# Side-chain replacements in a minibinder against a bacterial thioesterase-like protein

The target is a bacterial fluoroacetyl-CoA-specific thioesterase-like domain-containing protein.

Target sequence: MSEALIGLSASTTQTVSEAMLAKNVGSGTVAVFATPELILLLEKTAVAALDGKLEPGATTVGSGLDVSHLAATPVGMQVECRAEVTAVEGRKVVFKVTADDAKEPIAEGTHTRFIVDAGKFQTRADAKMDTG

Starting binder sequence: GEEEAEAEAGGARLRLRPESNGGRPPQRAFLQFEPSSDDDEEILEQMQAAYALLVAKYNSMSPANKAVALALLEFMKRDVEELEAFVKANQ

Backbone model:
Amino acid sequence: MSEALIGLSASTTQTVSEAMLAKNVGSGTVAVFATPELILLLEKTAVAALDGKLEPGATTVGSGLDVSHLAATPVGMQVECRAEVTAVEGRKVVFKVTADDAKEPIAEGTHTRFIVDAGKFQTRADAKMDTG
Amino acid sequence: GEEEAEAEAGGARLRLRPESNGGRPPQRAFLQFEPSSDDDEEILEQMQAAYALLVAKYNSMSPANKAVALALLEFMKRDVEELEAFVKANQ
Repeated sequence: MSEALIGLSASTTQTVSEAMLAKNVGSGTVAVFATPELILLLEKTAVAALDGKLEPGATTVGSGLDVSHLAATPVGMQVECRAEVTAVEGRKVVFKVTADDAKEPIAEGTHTRFIVDAGKFQTRADAKMDTG
Repeated sequence: GEEEAEAEAGGARLRLRPESNGGRPPQRAFLQFEPSSDDDEEILEQMQAAYALLVAKYNSMSPANKAVALALLEFMKRDVEELEAFVKANQ
């Protein structure tokens, strides 16, 4: 499972709306694509990269994000977010994340998610009993 | 140099760029939480504790830092709720 996830990817496209501007989400006073909106899109893209790829009974939870928002994007311009699994360390899945607008790169960084598995919890309980 | 707003709780760190840019890039957002268990219930407890402490730190942040922190906290909150439901369904 773990190494099989490396290379999984997804992309998401979003046109910047008025509601997503820094002045309108409260993250600033300027009329540009807000950093918190960009962060939400990047995480959503990473979740999409794993959709349907985990073992039955498994999901992930976000455990880290380190993103630089590099450039301003005006309302009406399209943003493309990308996420790719670059490493798996036990239950930890590491993504490279990027975003571009129509003119230039606007974000780069990493995101991490931890795999959680209901089956693992049940197997641990069963292991306690199997020495009888 | 320029110090970012920083909060640390339960093995979690939140670091944000100060509001001096008026919300204009460049900006950096950093959140890190490192679960220390293979037990899903213990991971849930650690996430819940980290979330509660970071919410407490959030209340003292500047408005610009609050908005970025809120985006990170909203995803952490949703992941906590999803994990709660997941664990409960398997008890």

All structures and binding changes described here are computed predictions, not experimental observations.

## Trial 1: Ala29Leu

The starting binder is the first template, the design on which replacements are made and against which they are judged. Its Ala29, in strand 3, forms a backbone hydrogen bond with target Val67.

Leucine here is computed to be strongly favorable, and it enters the template. It keeps the backbone bond and also rests against target Thr35. The added nonpolar contact probably explains the gain, which comes even though binder Glu34, Asp38 and Asp40 lose polar links to target Lys92 and Arg91.

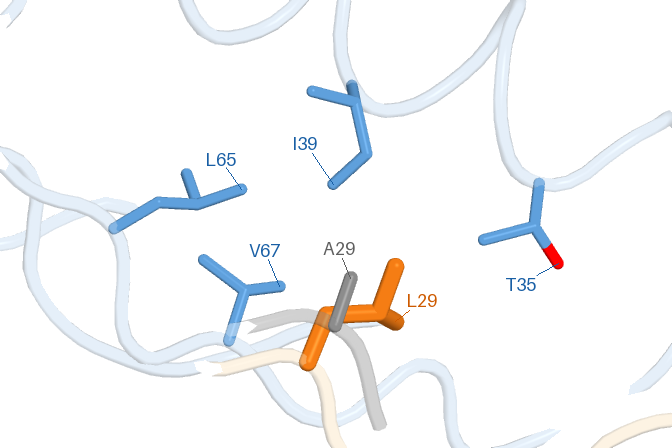
Ala29Leu, with the old side chain in gray, the new one in orange, and target Thr35, Ile39, Leu65 and Val67 in blue. Dashes in these pictures mark polar contacts in a single prediction; the text follows the consensus of the predictions, so the two can differ.

## Trial 2: Gln32Lys

Binder Gln32, also in strand 3, only grazes target Ser63 and Gly64. The replacement is predicted to be harmful and is dropped. Lysine makes the same marginal contacts, and the binder even gains interactions elsewhere, so the contacts do not explain the decline.

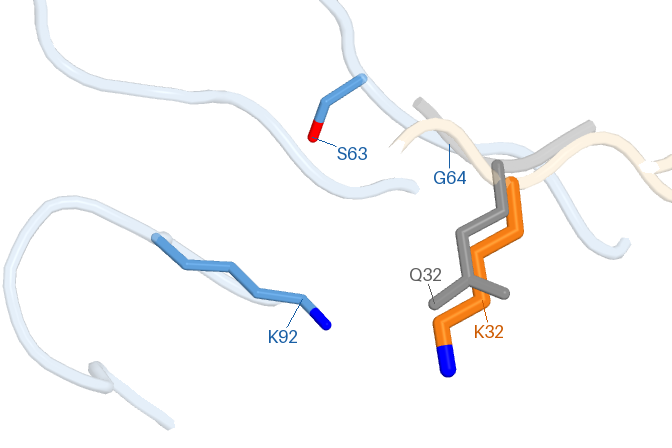
Gln32Lys beside target Ser63, Gly64 and Lys92.

## Trial 3: Arg28Gly

From strand 3, binder Arg28 forms a salt bridge with target Asp66. Removing its side chain is computed to be highly unfavorable, so the template keeps arginine.

Gly28 merely brushes target Val67 and Ser68, and binder Phe33 and Phe75 lose some packing. The missing bridge may contribute, but glycine is also a poor strand former and may loosen the segment that pairs with the target.

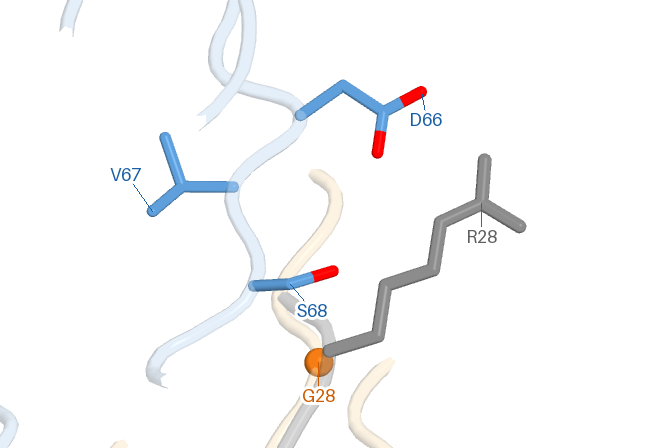
Arg28Gly with target Asp66, Val67 and Ser68.

## Trial 4: Asp79Asn

Asp79, in the binder's helix 2, forms a salt bridge with target Arg113 and a hydrogen bond to the backbone of Gly62, while lying near the negatively charged Glu43. Its neutral counterpart is predicted to be helpful and joins the template.

Asn79 gives up the salt bridge, but keeps the Gly62 bond, packs against that residue and hydrogen-bonds to Glu43. Turning a repulsion into a hydrogen bond seems to be worth more than the lost bridge.

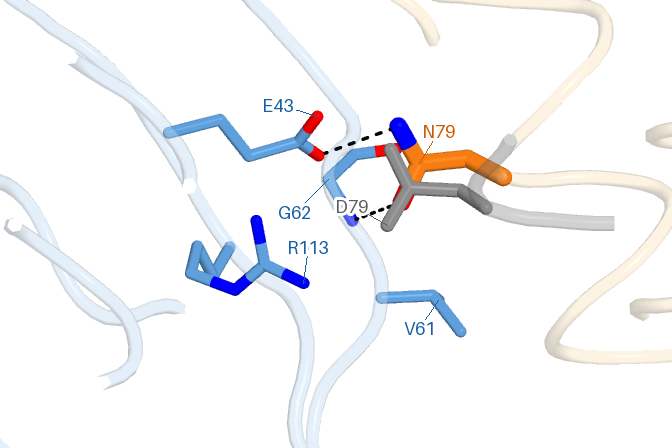
Asp79Asn among target Glu43, Val61, Gly62 and Arg113.

## Trial 5: Phe33Gly

Binder Phe33, late in strand 3, lies against target Ser63 and shares a backbone hydrogen bond with it. Glycine is predicted to be very harmful and is not adopted.

The position loses all stable contact with the target, and the binder shifts in its site. A likely cause is that the more flexible backbone no longer holds the strand pairing, which could matter more than the missing ring.

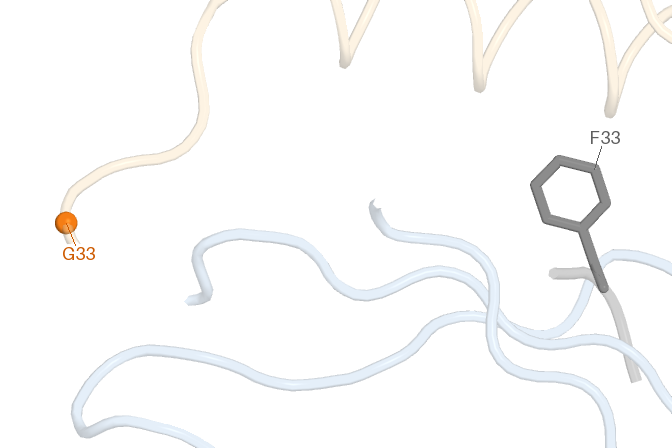
Phe33Gly, with the old binder overlaid on the new pose and no target residue near enough to draw.

## Trial 6: Leu31Ile

In the middle of strand 3, binder Leu31 pairs through its backbone with target Leu65. Isoleucine is predicted to be harmless but no improvement, so leucine stays. Ile31 preserves the pairing and adds packing against target Gly64 and Leu65, which apparently contributes little beyond the backbone bond.

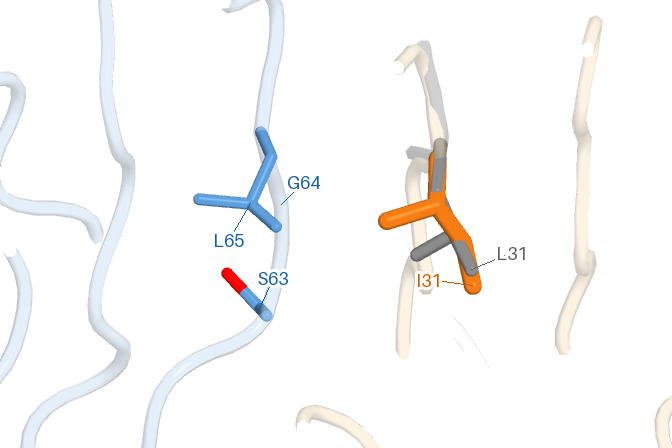
Leu31Ile alongside target Ser63, Gly64 and Leu65.

## Trial 7: Gln27Phe/Asp40Ile/Arg78Trp/Asn79Lys

Binder Gln27, in strand 3, pairs with the backbone of target His69. Asp40, in helix 1, forms a salt bridge to target Arg91 and contacts Val116 and Asp117. In helix 2, Arg78 touches target Leu40 and pairs with the charge of Glu43, while Asn79 hydrogen-bonds to target Glu43 and Gly62.

Together, the replacements are computed to be strongly unfavorable, and none is kept. Phe27 adds contact with target Thr35, Ile40 with Phe121, and Lys79 takes over the Glu43 bridge, leaving Trp78 on Leu40. However, the Arg91 bridge and the hydrogen bonds from positions 40 and 79 disappear. Nonpolar contact may fail to repay these losses, though no single replacement can be blamed.

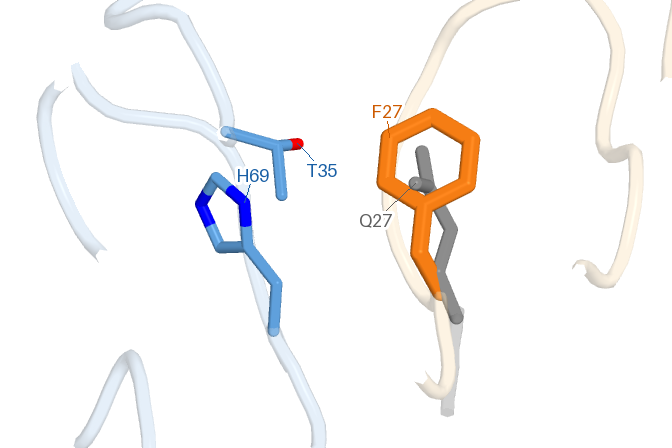
Gln27Phe with target Thr35 and His69.

## Trial 8: Arg78Glu/Asn79Thr/Leu83Phe/Phe86Tyr

All four positions lie in the binder's helix 2. Arg78 and Asn79 engage target Glu43, Leu83 sits against target Val61 and Val116, and Phe86 covers target Thr59 and Val116 through Ala118. The set is predicted to be very harmful, leaving the template unchanged.

Glu78 brings a negative charge close to Glu43, and Thr79 no longer bonds to that residue. Phe83 loses Val61, and Tyr86 loses Thr59. Repulsion and a poorer fit of the larger side chains are both plausible causes, and this trial cannot separate them.

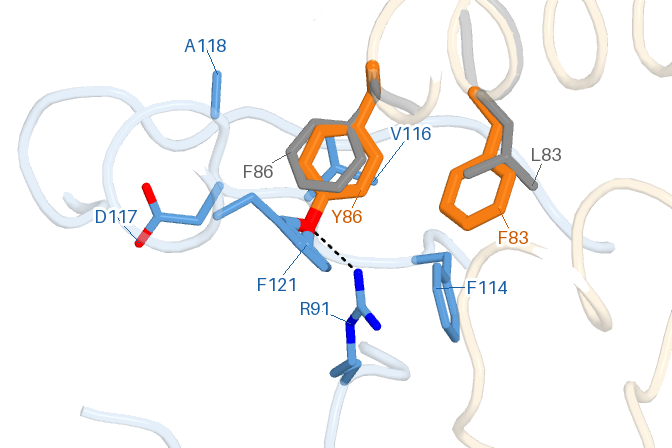
Phe86Tyr and Leu83Phe, with the old binder overlaid on the new pose, near target Phe114, Val116, Asp117, Ala118 and Phe121.

## Trial 9: Ser37Phe/Leu72Phe/Phe75Ser/Asn90Val

Binder Ser37, in a loop, skims target Arg91 and Phe114. In helix 2, Leu72 just reaches target Leu65, Asn90 meets target Ala118 and Phe121, and Phe75 nestles among target Ile39, Glu43, Gly62 through Leu65, and His111.

This combination is computed to be highly unfavorable and is discarded. Neither new phenylalanine finds a lasting contact, Val90 retains only Ala118, and Ser75 offers just a hydrogen bond to Glu43. Emptying the space filled by the Phe75 ring is the likeliest cause, although that replacement is not tested alone.

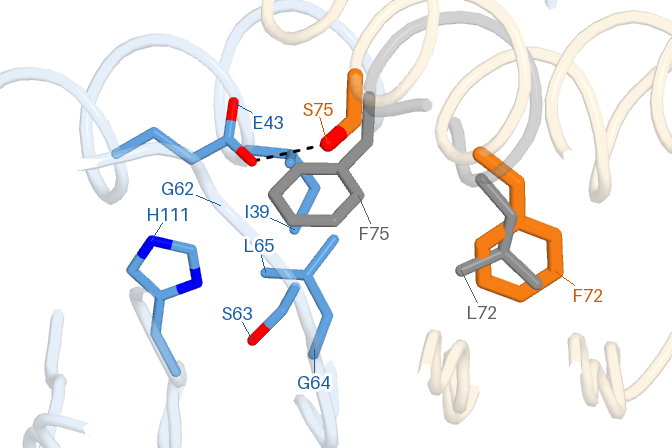
Phe75Ser and Leu72Phe with target Ile39, Glu43, Gly62 through Leu65, and His111.

## Trial 10: Arg24Lys

Binder Arg24 sits in the loop before strand 3, without a consistent target contact. Lysine is computed to be neutral and is not carried forward. It reaches target Val30, but a contact from a flexible side chain at the rim seems to count for little.

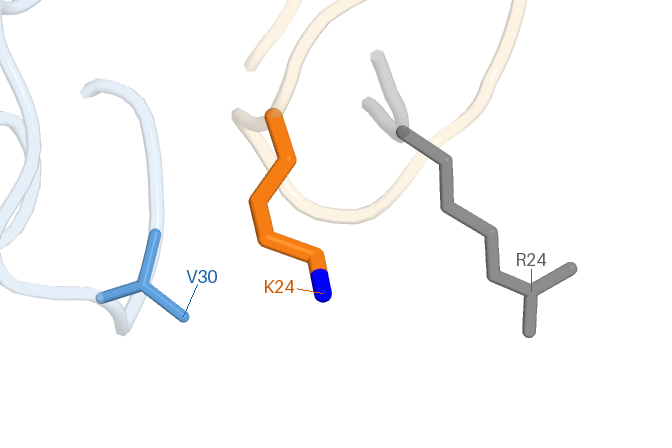
Arg24Lys near target Val30, with the old binder overlaid on the new pose.

## Trial 11: Asp38Glu

The binder's loop residue Asp38 forms a salt bridge with target Arg91, and its backbone hydrogen-bonds to Arg91 and Lys120. Lengthening the acid is predicted to be harmless, without benefit, so aspartate remains. Glu38 loses the Lys120 bond but engages Arg91 as before, suggesting that either length can present the charge.

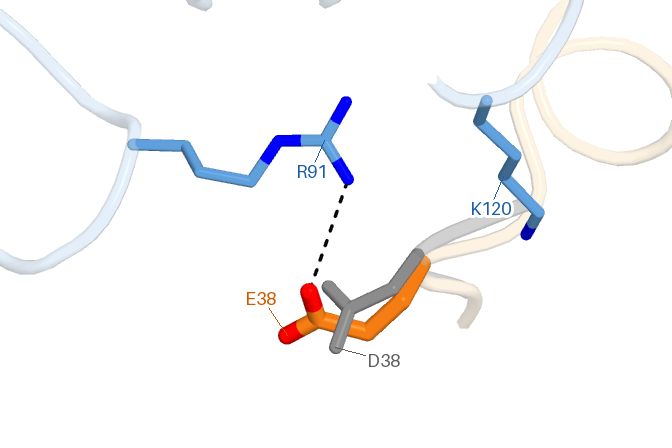
Asp38Glu beside target Arg91 and Lys120.

## Trial 12: Pro18Val/Arg28Lys/Asp40Pro/Ala56Glu

Binder Pro18, in strand 2, and Ala56, in helix 1, have no stable target contacts. Arg28 bridges to target Asp66, and Asp40, at the start of helix 1, engages target Arg91, Val116 and Asp117. The combination is computed to be favorable, and all four replacements enter the template.

Val18 and Glu56 stay out of the interface. Lys28 trades its salt bridge for contact with target Ser68. Pro40 settles against target Lys120 and Phe121, while binder Asp38 gains a salt bridge to Lys120. Proline often suits the first turn of a helix and may steady this corner, but the credit belongs to the group as a whole.

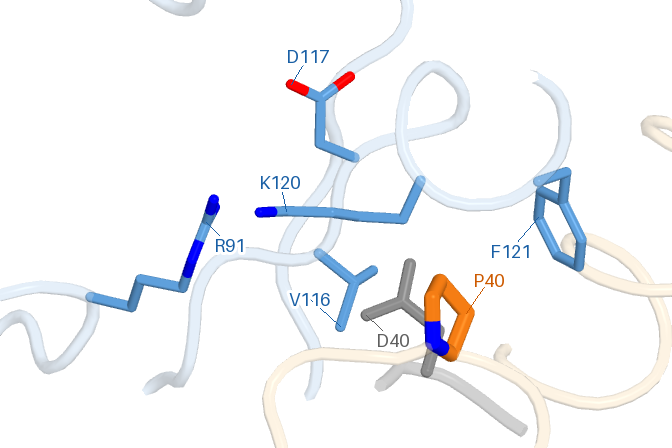
Asp40Pro among target Arg91, Val116, Asp117, Lys120 and Phe121.

## Trial 13: Asn90Arg

At the end of helix 2, binder Asn90 leans on target Ala118 and Phe121. Arginine is predicted to be neutral, and the template stands. It keeps those contacts and hydrogen-bonds to the backbone of target Gly57, a gain perhaps offset by packing lost at binder Pro26 and Val87.

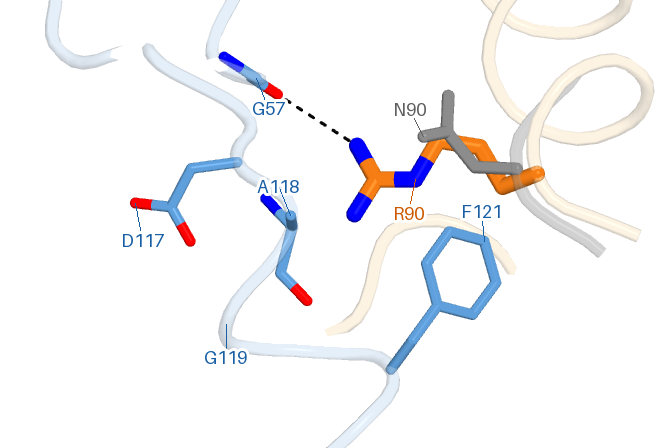
Asn90Arg with target Gly57, Ala118 and Phe121.

## Trial 14: Arg24Asp/Pro25Phe/Val68Ile/Glu74Ala

Binder Pro25 rests on the target loop at His69, Ala71 and Ala72. Neighboring Arg24 has no regular partner, nor does Val68 in helix 2, where Glu74 only grazes target Pro36.

These replacements are predicted to be harmless together, but bring no gain and are set aside. Phe25 adds contact with target Leu70, while the other three make no sustained contact. The tolerance probably reflects their places at or beyond the interface edge.

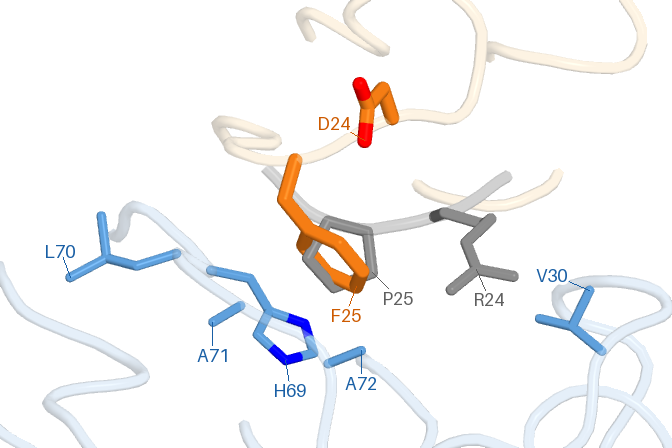
Pro25Phe and Arg24Asp near target Val30 and His69 through Ala72.

## Trial 15: Ala67Leu

Binder Ala67, in helix 2, touches target Ser27. The larger side chain is computed to be neutral, so alanine is retained. Leu67 extends to target Gly28 as well, but a serine and a glycine in a loop presumably offer little nonpolar surface to bury.

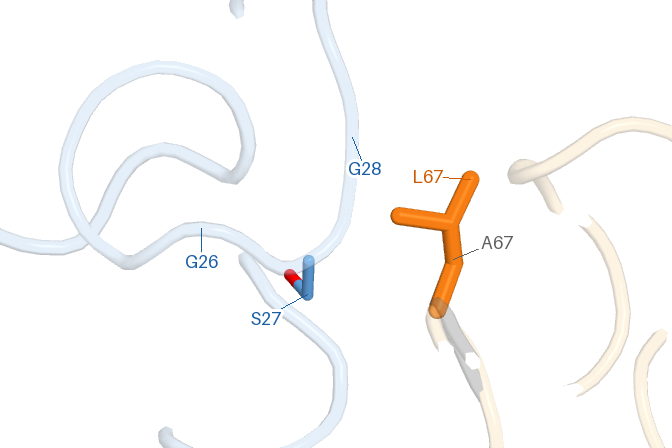
Ala67Leu beside target Gly26, Ser27 and Gly28.

## Trial 16: Pro25Leu

Binder Pro25, lying against target His69, Ala71 and Ala72, now changes alone. Leucine is predicted to be neither helpful nor harmful and is not kept. Like phenylalanine, it adds target Leu70, while binder Gln27 loses a hydrogen bond to target Thr35. This loop position appears to accept bulk without profiting from it.

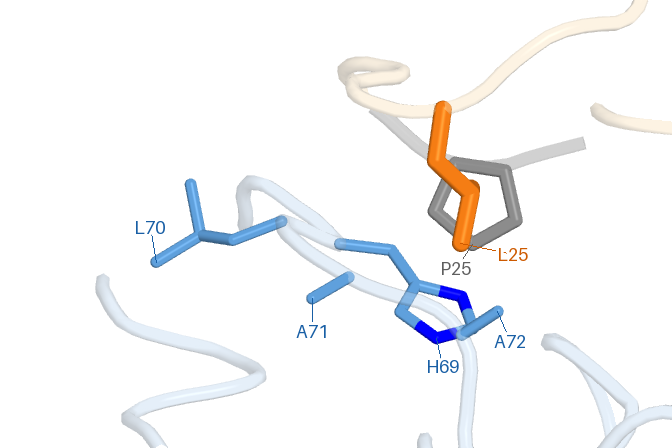
Pro25Leu with target His69, Leu70, Ala71 and Ala72.

## Trial 17: Ala71Tyr

In helix 2, binder Ala71 fits against target Thr35 and Pro36. Tyrosine is computed to be unfavorable, and the template keeps alanine.

The ring reaches farther, to target Ser27 and Ile39, but binder Ala67 and Leu70 lose contact with Ser27, and binder Pro26 parts from target Leu70. The bulky residue probably gains its contacts by displacing others.

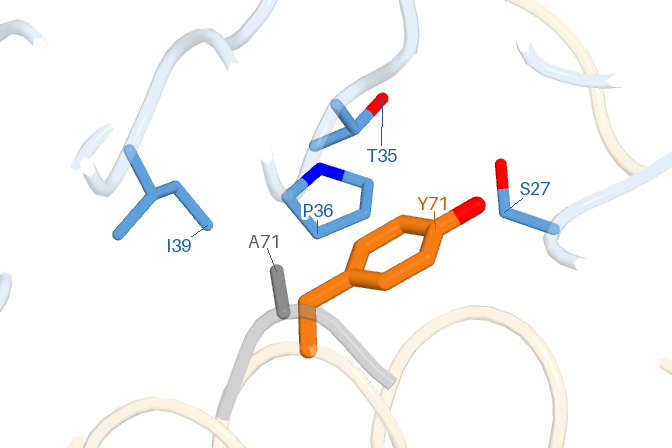
Ala71Tyr among target Ser27, Thr35, Pro36 and Ile39.

## Trial 18: Phe33Asn

Binder Phe33 again supplies both packing and a backbone hydrogen bond at target Ser63. Asparagine is predicted to be harmless, though no better, so the template is unchanged.

Asn33 loses the packing but holds the backbone bond, and binder Glu34 regains its salt bridge to target Lys92. Set beside the glycine trial, this suggests that strand pairing matters more here than an aromatic ring.

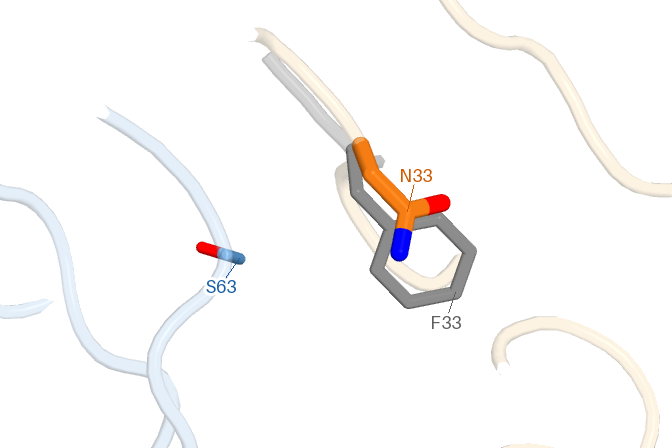
Phe33Asn next to target Ser63.

## The resulting design: Pro18Val/Arg28Lys/Ala29Leu/Asp40Pro/Ala56Glu/Asp79Asn

The best design is the template from trial 12, which also carries the replacements of trials 1 and 4. Its predicted binding is far better than that of the starting binder, and its interface is modelled with confidence.

Final binder sequence: GEEEAEAEAGGARLRLRVESNGGRPPQKLFLQFEPSSDDPEEILEQMQAAYALLVEKYNSMSPANKAVALALLEFMKRNVEELEAFVKANQ

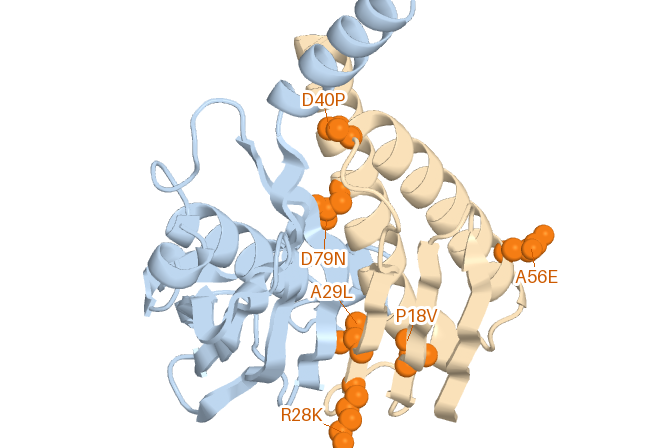
The whole final complex, with the target in pale blue, the binder in pale orange, and side chains that differ from the start as orange spheres.

## What this target wants from a binder

The predictions favor a firm strand whose positions 27, 29, 31 and 33 pair with the backbone of target His69, Val67, Leu65 and Ser63. Leucine at 29, reaching target Thr35, gives the largest computed gain. Position 31 accepts leucine or isoleucine, and 33 accepts phenylalanine or asparagine.

Along binder helix 2, they favor a small residue at 71 and a neutral hydrogen-bonding amide at 79, facing target Glu43. Combined replacements suggest, less directly, keeping an aromatic ring at 75, a positive charge at 78, and leucine and phenylalanine at 83 and 86 over target Val116. Around the start of helix 1, the best model has acids at 38, 39 and 41 meeting target Arg91, Lys120 and Arg124, with Pro40 against target Phe121.

Extra contacts at binder positions 24, 25, 67 and 90 bring no predicted benefit. The predictions argue against glycine in the pairing strand, lysine at 32, a bulky ring at 71, and negative charge beside target Glu43.